User: The target is a retroviral-like aspartic protease from the DPANN group.

Target sequence: MPITFRYKKINRPAPLEPIHAPAIPITLIGRKEKLDVIALVDSGADVSAISKDLADILGVDLAGKQEEVVGIGGKVPSVRTRIDASIRNAHERYTFTLNVMVVLDEKIEFGILLGRRDFFENFDVTFRENEEKIILKKVPPRHDAVMRI

Starting minibinder: SEKPEELFKEVKEFIQEQRERFKDRPNMQRKLASQSYIANLIRNKPNSRYSFLYGPGISDDDIAEDESSDEEMIEALKYGNRLLDKLAKASQ

Backbone model:
Amino acid sequence: MPITFRYKKINRPAPLEPIHAPAIPITLIGRKEKLDVIALVDSGADVSAISKDLADILGVDLAGKQEEVVGIGGKVPSVRTRIDASIRNAHERYTFTLNVMVVLDEKIEFGILLGRRDFFENFDVTFRENEEKIILKKVPPRHDAVMRI
Amino acid sequence: SEKPEELFKEVKEFIQEQRERFKDRPNMQRKLASQSYIANLIRNKPNSRYSFLYGPGISDDDIAEDESSDEEMIEALKYGNRLLDKLAKASQ
């Protein structure tokens, strides 16, 4: 069964008007804490990303090699890590591992962006912009001997 | 209170009381942890886009749609959201 979420109204600092964005509730599971947060589903992002503030609260390991991620405004220093995540509604729950970049620039303070490499490999994503809804359909497991001819 | 530090203390005390009240409800613990995280963001970075991008982290609608929550949990989380709104206004 697909999971459908409404877009979220996101207020922005004046003079910017609010936007309605495809943000979804997601559980992030860290070593220190589990959090239910709102994550932006971003088909323009190659990889998923979390803020350093969120990574610190979750207790994720930041000891990995520092890399640079190209985003709007140029390169930002980051570290690869893994977090477990869960998405659900009343009837469905999906748990999966995200490989994420922790953005070390303290000025970037979004909770989490869900990118193509991990999230869109787990879900077929439909954006219904005029309805302001996002639909997630879990990609079924593949069984090469049975499922393929 | 109109003082951000007093409101921050009130928010954290309320959240901690609810964490104890609902200590055997993992769903509630995750949402209370989110409210605590948002309180920290508001206090530490009051003029950042975090103060308004996602509101209290989990919207009232998302709280109501989580079928693992009963009415007492929903009421407590909505009240926590109202305290976060007060803190955000006082911190501007």

All structures, and every verdict on binding, are computed rather than measured.

The first candidate is Y37F, where binder Y37 rests against target D53, L54 and I57. Which direction does binding move?

Reply: Nowhere; predicted binding stays about flat, so the starting design remains the baseline. F37 keeps those contacts and adds target L35, suggesting that the hydroxyl is dispensable.

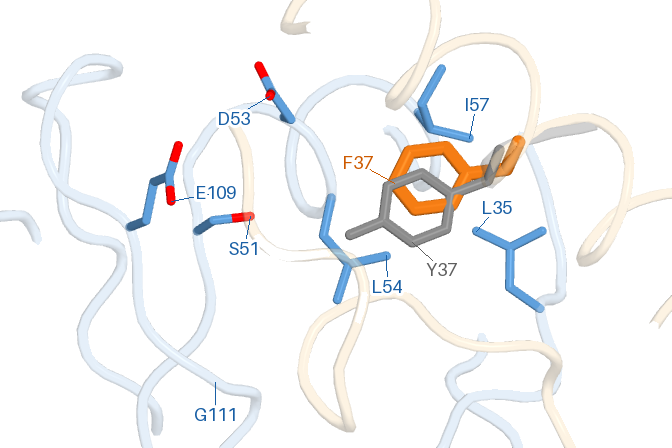
Y37F is shown near target L35, D53, L54 and I57, with the old side chain gray, the new one orange and target residues blue. These views use one predicted model apiece and draw its polar contacts as dashes; the text counts only contacts that most of the models share.

User: I can only afford improvements. Does Y37F qualify alongside S48A, S51G and P56M? S48 hydrogen-bonds to target E109, while S51 and P56 have no lasting contact.

Reply: It qualifies; predicted binding rises greatly, making this the baseline. M56 meets target G111, G51 grazes target I10 and N11, and A48 gives up the hydrogen bond. The binder's third helix may settle better against the target, though no single change can take the credit.

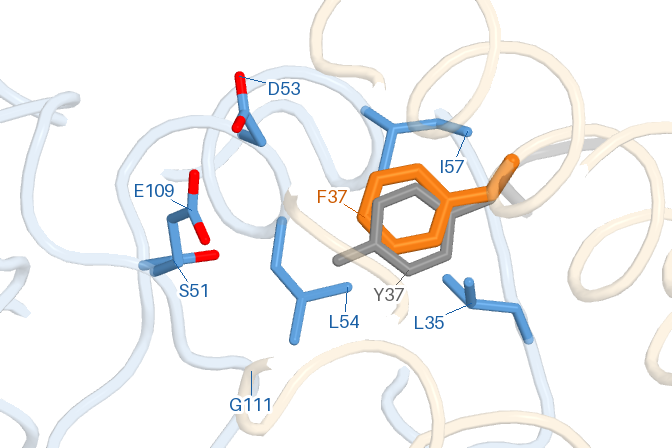
Y37F is shown beside target D53, L54 and I57.

User: Do R30E, L41H, G51K and Y54Q together improve or spoil binding? R30 forms a salt bridge and backbone hydrogen bond with target D36, L41 touches target D53, G51 grazes target I10 and N11, and Y54 lacks a steady partner.

Reply: They are predicted to spoil it badly. No reliable bound arrangement emerges, so contacts cannot explain why, though E30 might repel target D36.

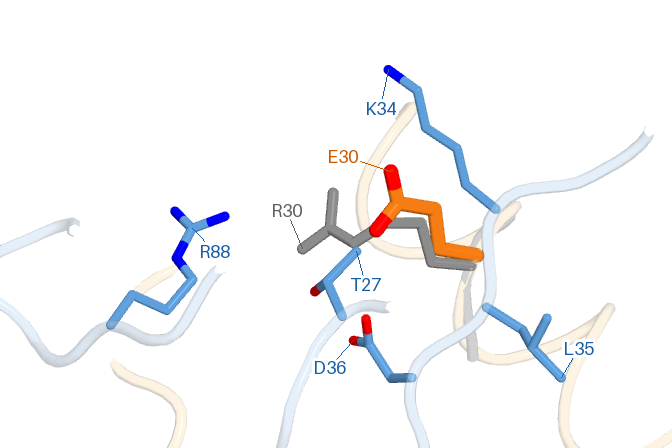
R30E is overlaid on the baseline pose near target K34, D36 and R88.

User: Which way does binding go with S34V, L41V, I58F and D62N? On the target, S34 hydrogen-bonds to the D36 backbone, L41 touches D53, I58 touches D36, and D62 pairs with K8.

Reply: Downward, in the prediction. The binder shifts: V34 meets target L35, V41 only brushes target D53, and F58 loses contact. N62 still touches target K8 but lacks the charge for a salt bridge. Losing polar anchors may contribute.

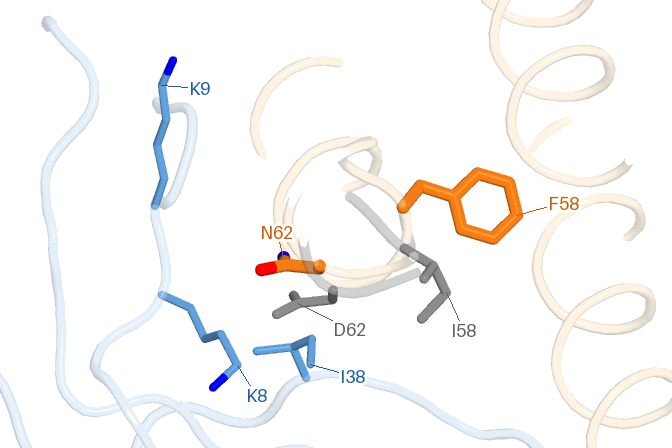
D62N and I58F are shown near target K8, K9 and I38, with the baseline overlaid on the new pose.

User: Does F37E with N47D, E65G and E67Y make the cut? F37 lies against target D53, L54 and I57, N47 skims target E109, E65 pairs with target R6, and E67 touches target A90.

Reply: It doesn't; modelled binding falls sharply. E37 retains only target I57, G65 cannot pair with target R6, and Y67 finds no partner. A carboxylate probably suits the greasy patch beside acidic target D53 poorly, though the other changes may share the blame.

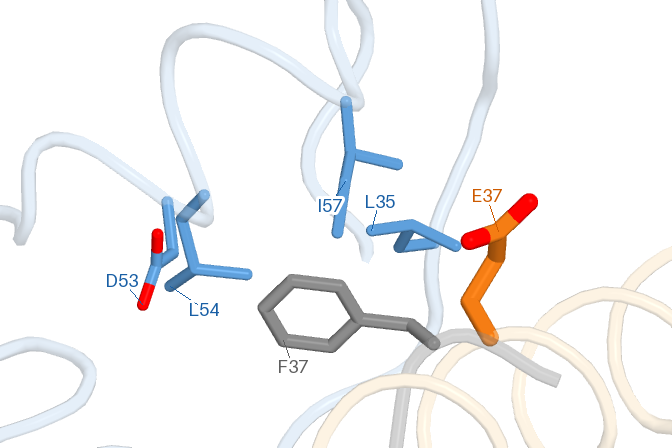
F37E is shown with target L35, D53, L54 and I57.

User: Do S34A, A48S, G51S and M56P help or hurt? S34 bonds to the target D36 backbone, A48 has no steady contact, G51 grazes target I10 and N11, and M56 touches target G111.

Reply: Neither, by prediction, so the baseline stands. A34 meets target L35 and S48 brushes target E109, while S51 and P56 sit free. Reversing much of the earlier successful combination costs surprisingly little. S34A may compensate, but its effect is not isolated.

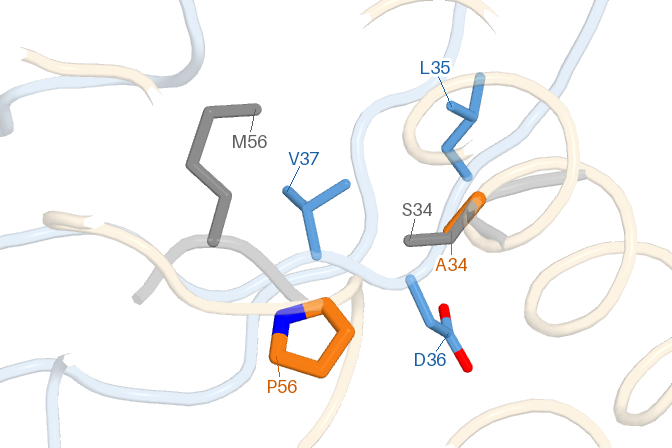
M56P and S34A are shown with target L35, D36 and V37, with the baseline overlaid on the new pose.

User: Binder A33 sits against target E33. Where does A33F take binding?

Reply: Steeply downward, as computed. F33 additionally reaches target L35 and I57, but R30 loses its backbone bond to target D36, and E65 its bridge to target R6. The bulky ring probably wedges the binder out of position.

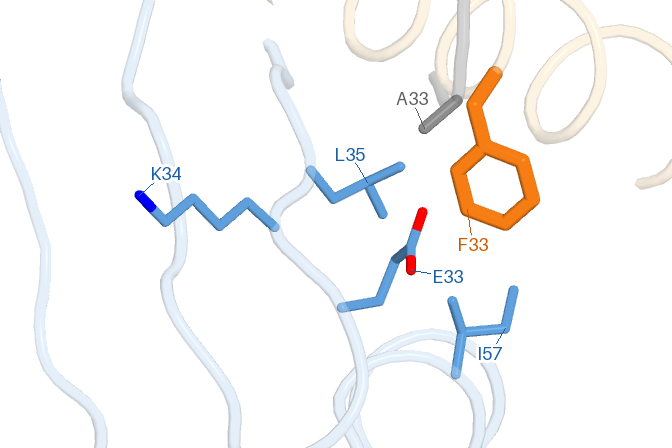
A33F is shown among target E33, K34, L35 and I57.

User: Y54 has no lasting contact with the target. Is Y54H worth paying for?

Reply: No; expected binding drops. H54 has no steady partner either, yet D61 loses its salt bridge to target R6. The effect may be indirect, through the binder's own shape.

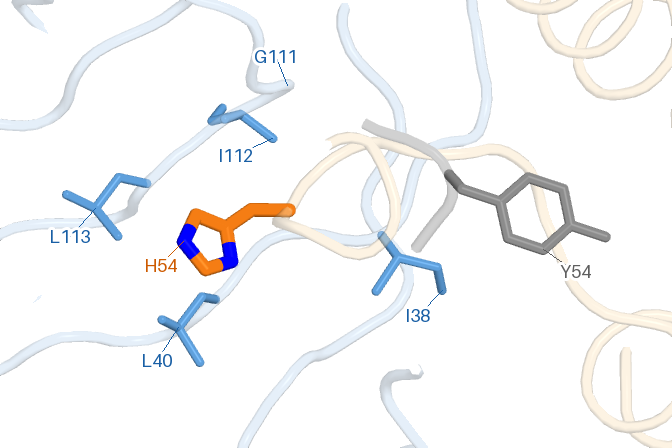
Y54H is shown near target I38, L40 and L113, with the baseline overlaid on the new pose.

User: Do K31R, A33F, I58L and E67W improve or spoil things? K31 pairs with target D36, which I58 also touches, while A33 meets target E33 and E67 meets target A90.

Reply: They spoil predicted binding severely. R31 keeps the salt bridge, L58 moves to target P25, and W67 loses contact as the binder shifts. F33 again reaches target L35 and I57, and R30's backbone bond again disappears, so A33F could explain much of the damage.

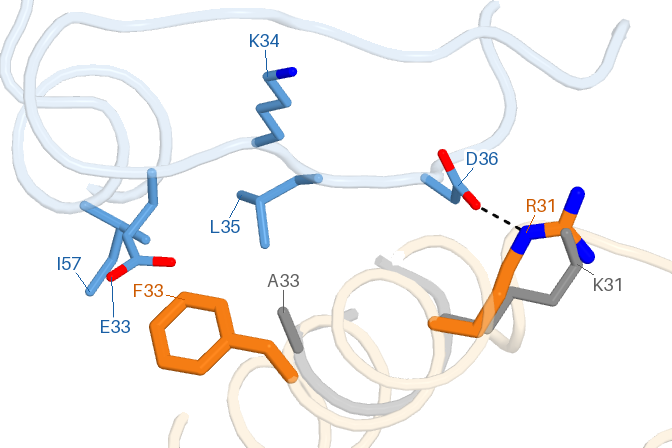
A33F and K31R are shown with target E33, L35, D36 and I57.

User: I58 leans on target D36. Which direction does binding move with I58M?

Reply: Upward, in the prediction, and this becomes the baseline. M58 keeps target D36 and adds target I38. Its longer, flexible side chain probably reaches that hydrophobic strand residue more easily. D66 also gains a salt bridge to target R88, while D61 loses its bridge to target R6.

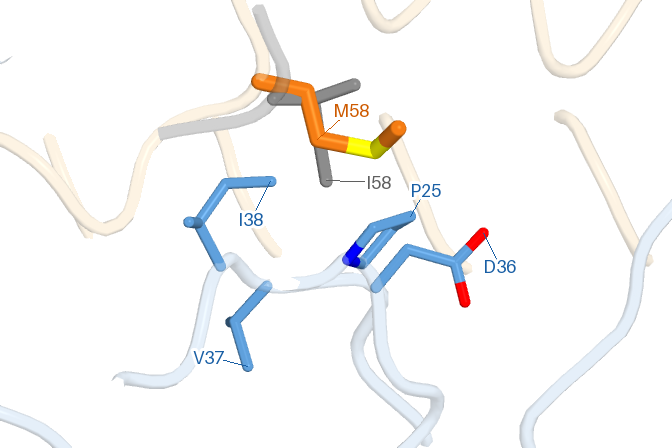
I58M is shown beside target P25, D36, V37 and I38.

User: Does R19Y with A33M, L41S and D66Q qualify as an improvement? R19 pairs with target E33, which A33 also touches; L41 meets target D53, and D66 pairs with target R88.

Reply: It doesn't; computed binding declines. Y19 loses contact, Q66 touches target R88 without pairing charges, and S41 only skims target D53. M33 adds target L35, while M58 slips off target I38. Lost salt bridges and crowding at binder position 33 are both plausible causes.

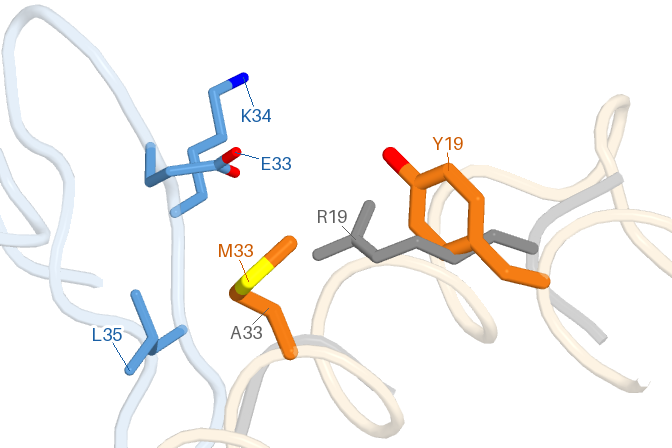
A33M and R19Y are shown near target E33, K34 and L35.

User: Do N27S, G57L, E67D and S68E help or harm binding? N27 brushes target D36 and R88, G57 brushes target I38, and E67 and S68 currently have no steady contact.

Reply: They are predicted to help, giving a new baseline. D67 and E68 both form salt bridges with target R88, and D67 also touches target A90. S27 and L57 remain peripheral. Surrounding the arginine with acids is the likeliest explanation, although the changes arrive together.

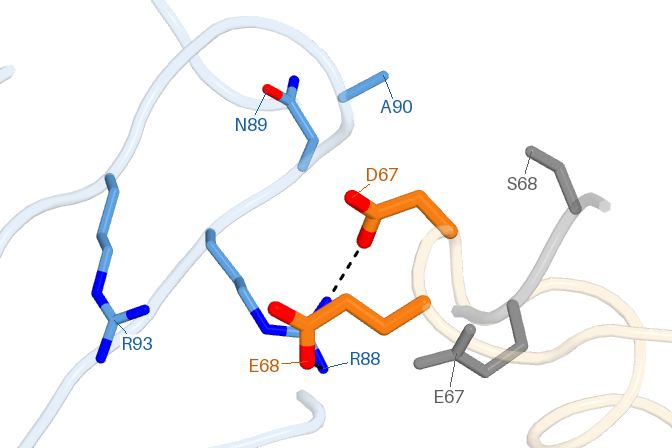
E67D and S68E are shown with target R88, N89, A90 and R93.

User: R30 lies along target K34, L35 and D36, holding D36 by a salt bridge and a backbone hydrogen bond. Which way does R30D send binding?

Reply: Downward, as modelled. D30 keeps the backbone bond and pairs with target K34, but puts negative charge beside target D36. That repulsion, with the loss of D67's bridge to target R88, probably outweighs the new pairing.

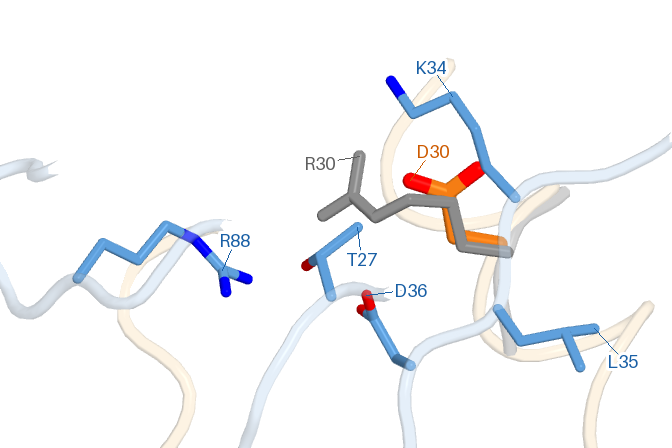
R30D is shown near target K34, L35, D36 and R88.

User: Does S27R with F37D, F52L and G55K earn a place in my budget? S27 skims target D36, F37 covers target D53, L54 and I57, F52 rests on target E109 and F110, and G55 grazes target I38.

Reply: It doesn't; predicted binding plunges, and the placement is too uncertain to read contacts from. As with F37E, swapping the ring for an acid is a suspect, but neither change appears alone.

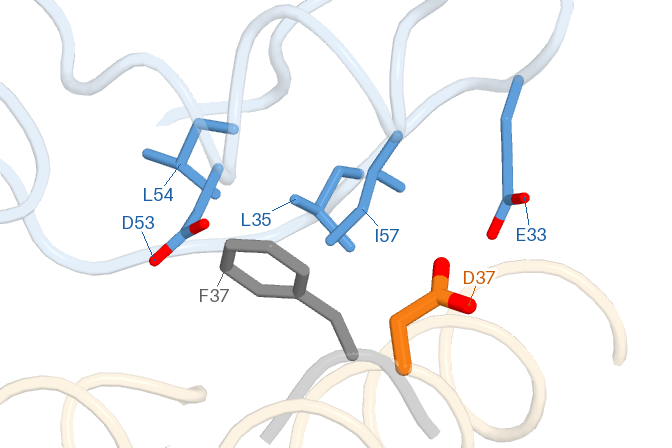
F37D is shown with target L35, D53, L54 and I57.

User: Y54 still has no steady target partner. Does Y54V improve or spoil binding?

Reply: It is expected to spoil it greatly. V54 makes no lasting contact either, but the binder shifts, losing the backbone bonds from R30 to target D36 and from M56 to target I38. Together with Y54H, this suggests that the large tyrosine ring helps hold the binding surface in shape.

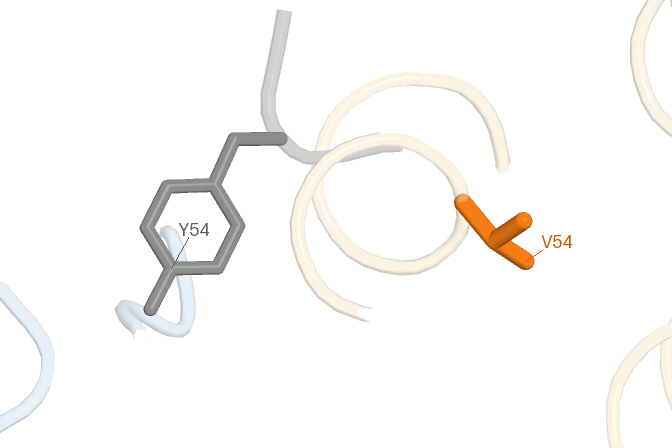
Y54V is shown with the baseline overlaid on the new pose and no target residue close enough to draw.

User: E68 forms a salt bridge with target R88. Where does binding go with E68W?

Reply: Far downward, by prediction, with no dependable pose to inspect. Tryptophan removes the charge that complements target R88 and adds bulk, and either could be responsible.

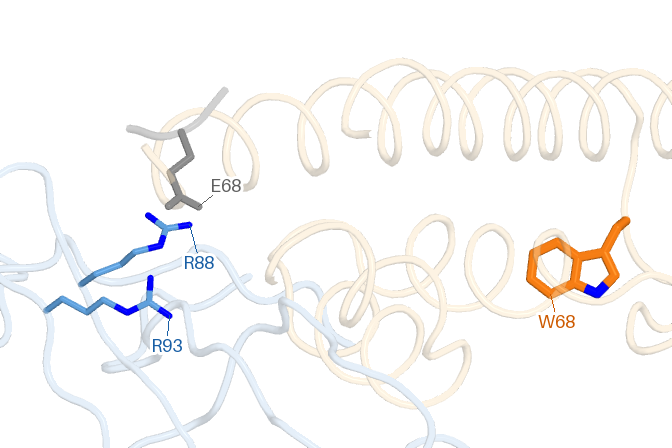
E68W is overlaid on the baseline pose near target R88 and R93.

User: Which design is best overall, and what does this target want from a binder?

Reply: The best carries Y37F, S48A, S51G and P56M, then I58M, then N27S, G57L, E67D and S68E. It is predicted to bind far better than the start, with a confidently modelled interface.

Final sequence: SEKPEELFKEVKEFIQEQRERFKDRPSMQRKLASQSFIANLIRNKPNARYGFLYGMLMSDDDIAEDDESDEEMIEALKYGNRLLDKLAKASQ

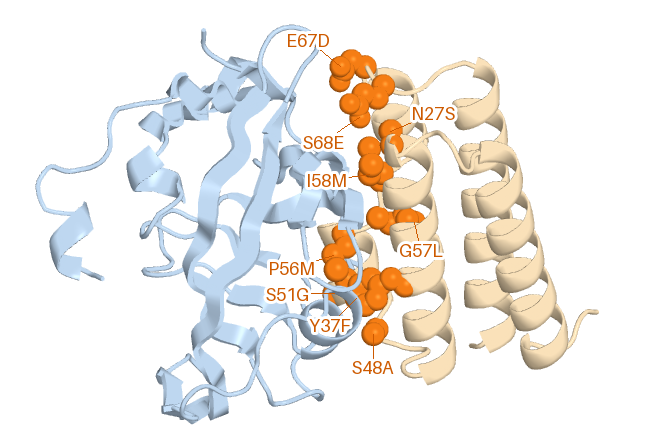
The final complex is shown with the target pale blue, the binder pale orange and side chains that differ from the start as orange spheres.

The predictions favor a close fit along the target strand from K34 to I38. Binder R30 and K31 supply positive charge for target D36, while R30, S34 and M56 hydrogen-bond to the strand's backbone, and flexible M58 reaches target I38. Nearby, an aromatic ring at binder position 37 suits target L54 and I57.

Around that core, they favor complementary charges: acids at binder positions 66 to 68 for target R88, D62 and E65 for target K8 and R6, and R19 and K45 for target E33 and D53.

They disfavor bulk at binder position 33, an acid at 30 and probably at 37, tryptophan at 68, and smaller replacements for Y54, which matters even without a steady contact to the target.